# Nanobody mutants against an actinomycete antibiotic biosynthesis monooxygenase

A histidine in a loop just past the end of a helix marked the site studied here, on an antibiotic biosynthesis monooxygenase from Actinomycetes. The binder was a nanobody (VHH). All structures and binding effects below were predicted by computation, and none was measured.

Target sequence: MFIVANELVVDEMNQAQFESAFAQSMRATLPGVPGLLRASLLAPRETGHGYVSTLEFESEDAYRAYLESSAFRAAHPWPGRVPLVSSSLSTYSVHTDLTGGDLAAPGE

Starting nanobody: QVQLQESGGGLVQPGGSLRLSCAASGDISRIAFLGWYRQSPGKQRELVATITARGNTDHVYSVKGRFTISRENAKNAWYLQMNSLKPEDTGVYYCHAAWSMWGGSWGQGTQVTVSS

Here is the predicted structure of the unmutated complex.
């Protein structure tokens, strides 16, 4: 599993418009992307922190194919986008993954 | 950071040719695709052609067979070869590099004017 984290720092005055427009672009372009398992927009809980958009792919190859796709191009440009203060992209391979039954108490 | 600069615009007669260039600097290895877009006065910016990091190209129907997008890796440059130009091709041409949702950079634009 391959995770893409895109941090997006947005001025307070633009945050409502950013949330609406970014979520709209997610709903319009991400459904049906091959190998995409989950997509989230995380809102910060601390002042001065940015939003984080996460994409979880089956593999790095699925992510690389997404970057070649019409779905990726459809978000550029996106109507109603606001200026960002900054953005930063990070990618991760999942090292350890505990889910469902892995988190259940043993033997009880 | 990626910085983009367009050049090669100008005034040309109908049927003429121009070659636009987009020079990139900074962290260019992150670019997933580059697009050429154009904007006529009073209209929205519209896609013209794209090329992906793997070299796959696409052109909108109205320019297919007349315009060709390409990349020269040795110079970190992208091109739009425009042949058989028509008055309706007049506008400001922008290059745009993208690497993530909302992650991208625009050039400043170069004017193309097609008139007799």
């Amino acid at each position: 599993m391959f995770i893409v984290a895109n941090e997006l720092v947005v001025d307070e005055m633009n945050q409502a418009q950013f949330e609406s427009a970014f979520a709209q672009s997610m709903r319009a372009t991400l459904p049906g992307v091959p190998g995409l398992l989950r997509a989230s927009l995380l809102a910060p809980r601390e002042t001065g922190h940015g939003y984080v958009s996460t994409l979880e792919f089956e593999s790095e190859d699925a992510y690389r194919a997404y970057l070649e796709s019409s779905a990726f191009r459809a978000a550029h440009p996106w109507p109603g986008r606001v200026p960002l203060v900054s953005s930063s992209l990070s990618t991760y391979s999942v090292h350890t993954d505990l889910t469902g039954g892995d988190l259940a108490a043993p033997g009880e | 950071q990626v910085q983009l600069q367009e050049s090669g615009g100008g005034l040309v007669q109908p049927g003429g040719s121009l070659r636009l260039s987009c020079a990139a600097s900074g962290d260019i290895s992150r670019i997933a695709f580059l697009g050429w877009y154009r904007q006529s006065p009073g209209k929205q910016r519209e896609l013209v052609a794209t090329i992906t990091a793997r070299g796959n190209t696409d052109h909108v129907y109205s320019v297919k067979g007349r315009f060709t997008i390409s990349r020269e890796n040795a110079k970190n440059a992208w091109y739009l070869q425009m042949n058989s130009l028509k008055p309706e091709d007049t506008g400001v041409y922008y290059c745009h590099a993208a690497w993530s949702m909302w992650g991208g950079s625009w050039g400043q634009g170069t004017q193309v004017t097609v008139s007799s």

Numbering ran sequentially along each chain, without an antibody scheme. Each mutant was compared with the parent sequence, the best design up to that point. Mutated residues belong to the nanobody, and their contact partners to the target.

Initially, CDR1 lay against the target's Leu67, Phe72, Arg73 and His76, while CDR2 hydrogen-bonded to its Glu68. CDR3 reached from target His76 to Asn6 and a largely hydrophobic surface around Phe22.

## A98L

A98L in CDR3 lowered predicted affinity. Alanine had rested against target Phe72 and His76, possibly leaving little room for a branched side chain. The mutant could not be placed reliably, so its contacts remained unknown.

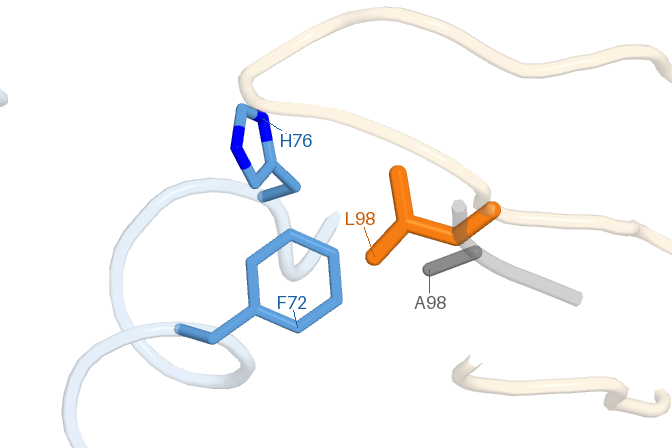
A98L is shown with target Phe72 and His76; in close-ups, old side chains are gray, new ones orange and target residues blue. These views use one predicted model apiece and draw its polar contacts as dashes; only those that persist from model to model count as bonds in the text.

## S100N+G103F

The CDR3 mutant S100N+G103F ranked far worse. Ser100 had hydrogen-bonded to target Asn6 and, through its backbone, to His76, while Gly103 only grazed His76. Added bulk may have disturbed the loop, but no dependable binding geometry emerged, and neither mutation could be singled out.

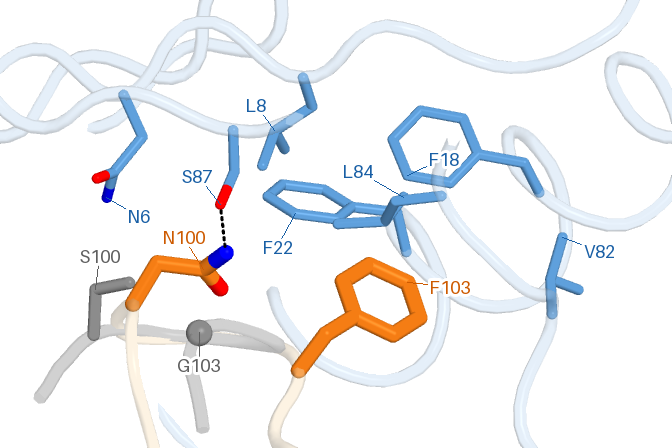
S100N+G103F is shown with target Asn6, Leu8, Phe18, Phe22 and Leu84.

## F33L+M101Y

Predicted affinity increased with F33L+M101Y, in CDR1 and CDR3 respectively, and this became the parent sequence. Leu33 kept phenylalanine's contacts with target Phe72 and Arg73 but not His76. Tyr101 preserved methionine's backbone bond to Asn6 and its packing against Phe22, Met26 and Leu30. It also reached Leu55, Ala75 and His76, and hydrogen-bonded to Ser25 and the Met26 backbone.

A ring tipped with a hydroxyl plausibly suited this hydrophobic pocket with polar groups at its edge, although the gain belonged to the pair of mutations.

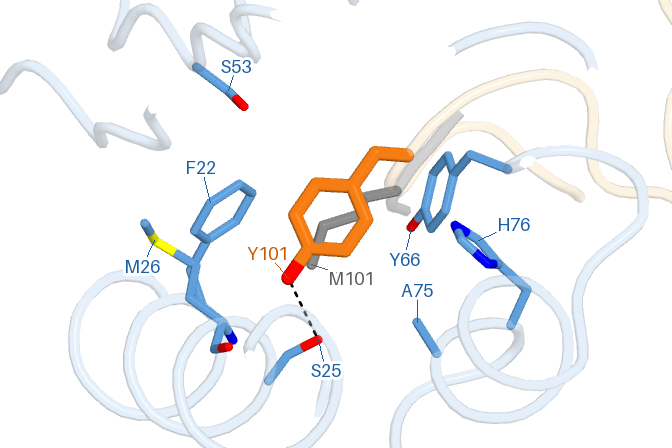
M101Y is shown with target Phe22, Ser25, Met26, Ala75 and His76.

## W99L+Y101L

W99L+Y101L, both in CDR3, was predicted to be severely damaging. Trp99 had only brushed target Tyr63 and Phe72, and Leu99 made no lasting contact. Leu101 lay against Leu55, Tyr66 and Phe72, without tyrosine's hydrogen bonds or its packing on Phe22, Met26 and Leu30. The nanobody's Tyr37 also lost its bond to the target's His76 backbone, suggesting a wider disturbance.

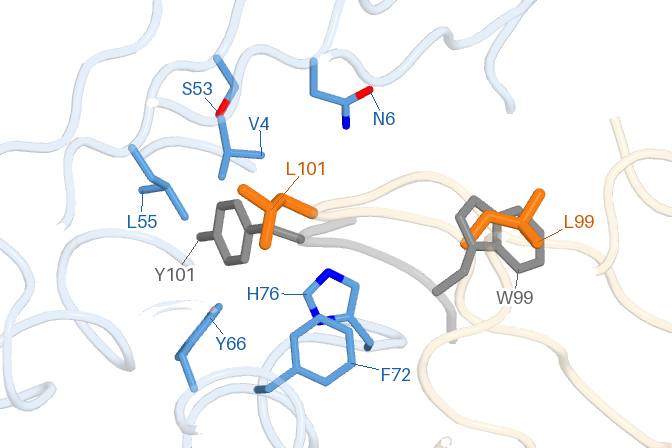
W99L+Y101L is shown with target Asn6, Leu55, Tyr66, Phe72 and His76.

## R54K+Y101W

Predicted affinity fell steeply for R54K+Y101W. In CDR2, Lys54 reproduced arginine's packing and backbone bond with target Glu68. Trp101 kept the Asn6 bond and gained Tyr66, but lost contact with Ser25, Met26 and Leu55. The larger ring, lacking a hydroxyl, was the likelier cause, though it was not tested alone.

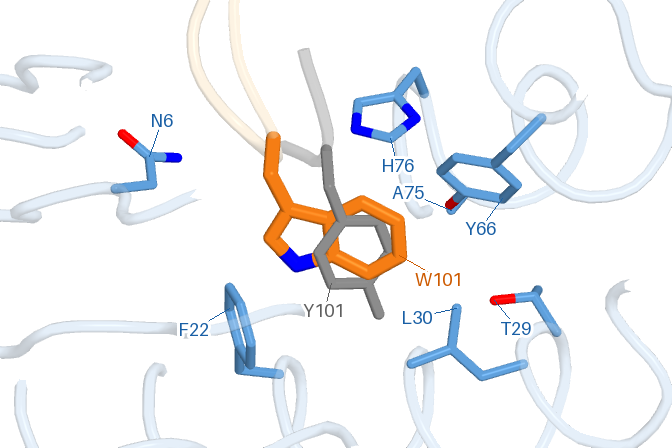
Y101W is shown with target Asn6, Phe22, Leu30, Tyr66 and His76.

## Y101S

Y101S ranked worse than the parent sequence. Tyrosine's packing and hydrogen bonds gave way to just a backbone bond with target His76. Serine retained a hydroxyl, but presumably could neither fill the pocket nor reach Ser25.

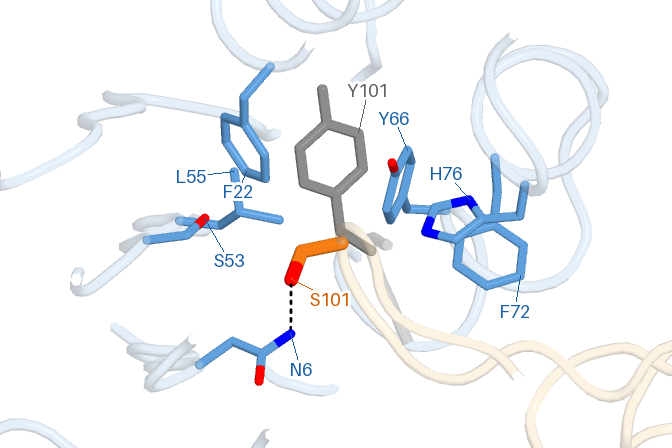
Y101S is shown with target Asn6, Phe22, Leu55, Tyr66 and His76.

## L33Y

With L33Y in CDR1, predicted affinity was lower. Tyrosine lay against target Phe72 and Arg73 just as leucine had, so the contacts did not explain the decline.

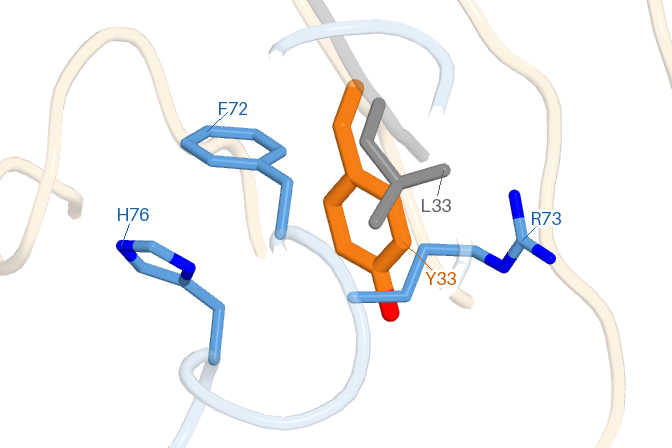
L33Y is shown with target Phe72, Arg73 and His76.

## A98L with Leu33 and Tyr101

A98L, now made in the parent sequence carrying F33L+M101Y, was predicted to be damaging. Leucine kept alanine's contacts with target Phe72 and His76, but the nanobody's Ser100 lost its backbone bond to His76. The extra volume may have pushed CDR3 out of position, consistent with the earlier result for this mutation.

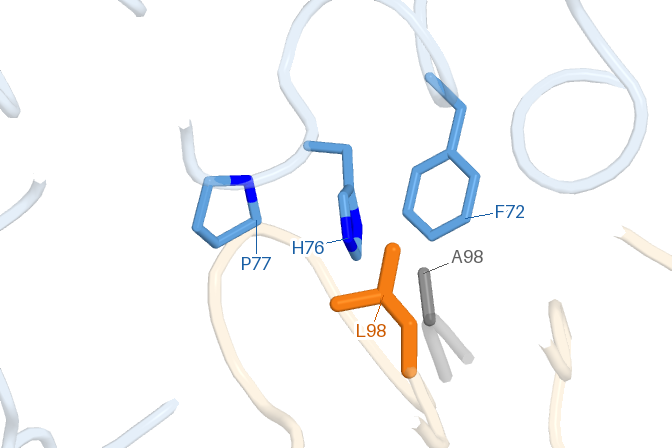
A98L is shown with target Phe72, His76 and Pro77.

## W99L

On its own, W99L decreased predicted affinity. Tryptophan had skimmed target Tyr63 and Phe72, and leucine skimmed Tyr63 and Leu89. Such marginal contacts explained little; tryptophan may instead have supported the shape of CDR3. The decline was smaller than for W99L+Y101L, implying that Y101L had added to that loss.

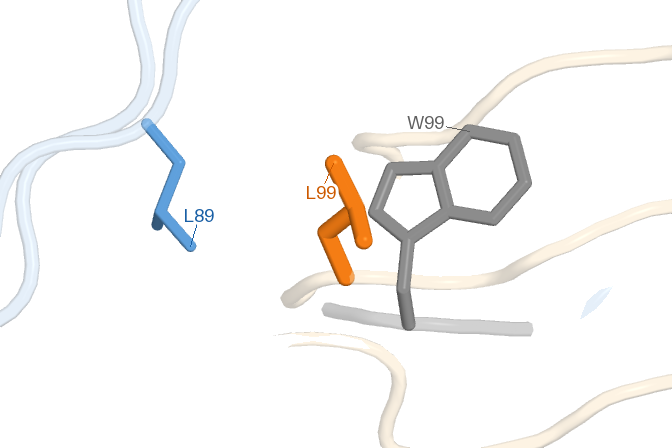
W99L is shown with target Leu89.

## S100G

S100G was predicted to be advantageous and entered the parent sequence. Serine's packing on target Leu89 and backbone bond to His76 were replaced by glancing contacts, including Val4, Tyr63 and Phe72. The nanobody's Tyr101 also lost contact with target Ala75. The contacts thus did not account for the gain, but glycine's small size and backbone freedom may have eased a tight turn.

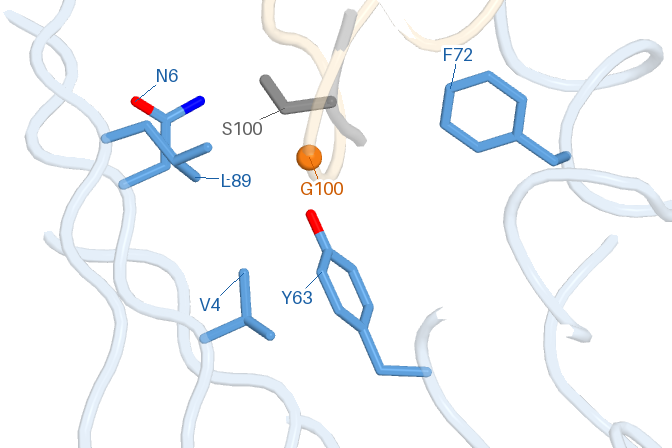
S100G is shown with target Val4, Asn6, Tyr63, Phe72 and Leu89.

## R54Y

The CDR2 mutant R54Y ranked worse. Tyrosine retained arginine's packing and backbone bond with target Glu68, and the nanobody's Tyr101 even gained contacts with target Thr29 and Ala75. Removing a positive charge near Glu68 may have mattered, although no salt bridge had been modelled there.

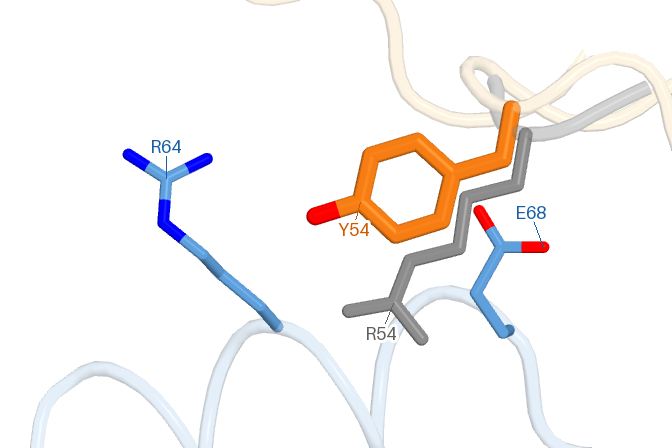
R54Y is shown with target Arg64 and Glu68.

## Y101N

Predicted affinity decreased with Y101N. Asparagine kept the backbone bond to target Asn6 but turned from Phe22, Met26 and Leu30 toward the strands, hydrogen-bonding to Val4 and Ser53. The nanobody's Trp102 shifted onto target Met26 and Leu30, giving up Phe18, Ala21 and its bond to Arg81. The new polar contacts apparently did not compensate for losing the ring.

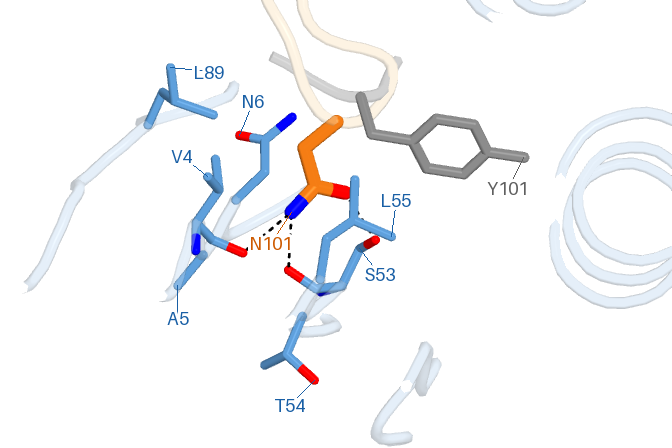
Y101N is shown with target Val4, Asn6, Ser53 and Leu55.

## G103T

G103T in CDR3 raised predicted affinity and was carried into the parent sequence. Glycine had only grazed target Asn6 and His76, whereas threonine formed a backbone hydrogen bond to Arg81. The nanobody's Gly100 and Trp102 gained backbone bonds to target His76 and Asn6, respectively, although some bonding to Ser25 was lost. Because the new bonds used the nanobody's main chain, threonine may have acted by restricting the loop to a favorable shape.

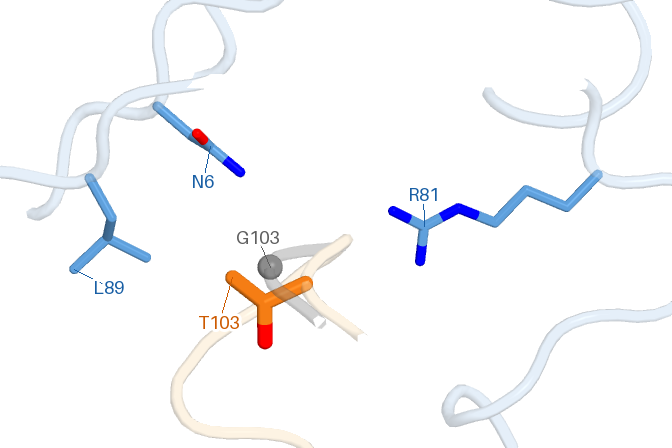
G103T is shown with target Asn6, Arg81 and Leu89.

## Y101D

Predicted affinity was far lower for Y101D. Of tyrosine's contacts, aspartate retained only the backbone bond to target Asn6, and the nanobody's His96 and Ala98 lost their packing on target His76 and Phe72, respectively. A short, charged side chain was probably a poor match for the hydrophobic pocket.

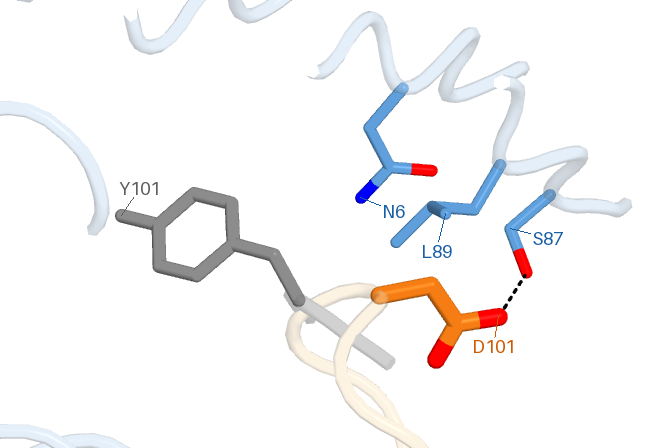
Y101D is shown with target Asn6, Ser87 and Leu89, with the old binder superimposed on the new pose.

## G100Y

G100Y proved highly damaging in the prediction. Tyrosine kept glycine's backbone bond to target His76 and added packing against Leu89. However, the nanobody's Trp102 and Thr103 lost their backbone bonds to target Asn6 and Arg81, respectively. Bulk here probably distorted the loop, in keeping with glycine having outranked serine.

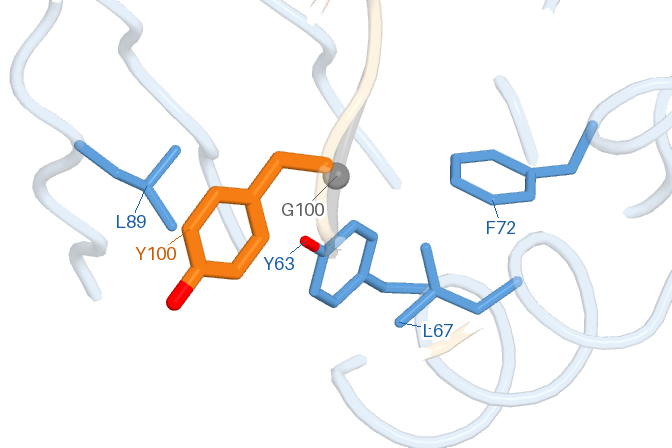
G100Y is shown with target Tyr63, Leu67, Phe72 and Leu89.

## G104E

The CDR3 mutation G104E led to lower predicted affinity. Where glycine had scarcely met target Arg81, glutamate formed a salt bridge with it and lay against Pro77. Meanwhile, the nanobody's Trp102 lost its Asn6 bond and Leu8 contact, and its His96 left target Pro77. The ion pair seemingly did not offset these shifts.

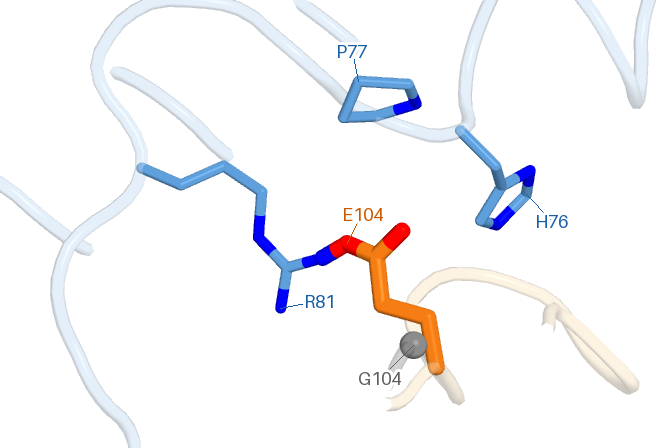
G104E is shown with target His76, Pro77 and Arg81.

## A53F+Y101R

A53F+Y101R ranked far worse than the parent sequence. In CDR2, Phe53 made only fleeting contact with target Glu68, as alanine had. Arg101 hydrogen-bonded to Ser25, Thr29 and Tyr66 but lost tyrosine's packing on Met26, Leu55, Ala75 and His76. The nanobody's His96 and Ala98 also lost packing. Placing a charge in the pocket may have been costly, though the mutations were not separated.

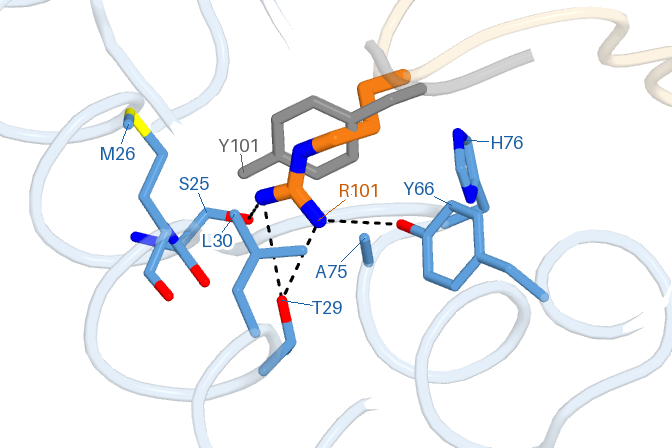
Y101R is shown with target Ser25, Met26, Thr29, Leu30 and Tyr66.

## The best design and what the predictions favored

The best design carried F33L+S100G+M101Y+G103T. It ranked far better than the starting nanobody, and its interface was predicted with confidence.

Final nanobody: QVQLQESGGGLVQPGGSLRLSCAASGDISRIALLGWYRQSPGKQRELVATITARGNTDHVYSVKGRFTISRENAKNAWYLQMNSLKPEDTGVYYCHAAWGYWTGSWGQGTQVTVSS

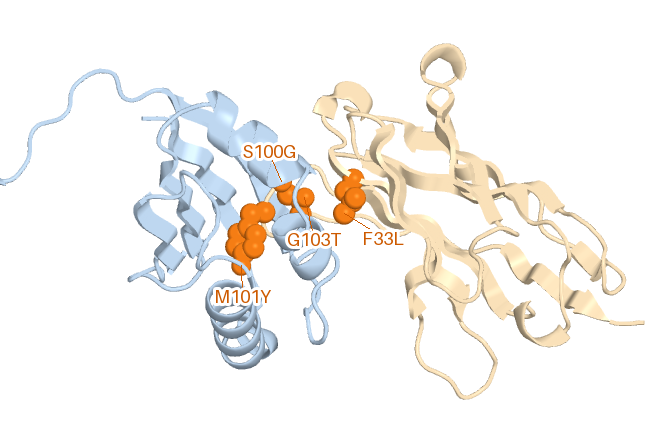
The final complex is shown with the target pale blue, the nanobody pale orange and side chains that differ from the start as orange spheres.

The modelled interface rested mainly on CDR3. At nanobody position 101, the predictions favored tyrosine, with its ring among target Phe22, Met26, Leu30 and Leu55 and its hydroxyl available to Ser25. Smaller polar or acidic replacements ranked worse, as did the double mutants carrying leucine, tryptophan or arginine there. The nanobody's Trp102, never mutated, covered target Leu8, Phe18, Ala21, Phe22 and Trp78.

Around these rings, the predictions favored small residues at nanobody positions 98, 100 and 104, tryptophan at 99 and threonine at 103. That combination supported backbone hydrogen bonds to target Asn6, His76 and Arg81. Outside CDR3, they preferred leucine to tyrosine at position 33, against target Phe72 and Arg73, and arginine to tyrosine at position 54, where CDR2 held target Glu68.

The predictions disfavored bulk at nanobody positions 98 and 100, charge in the pocket around position 101, and new contacts, even a salt bridge, gained at the expense of the CDR3 backbone bonds.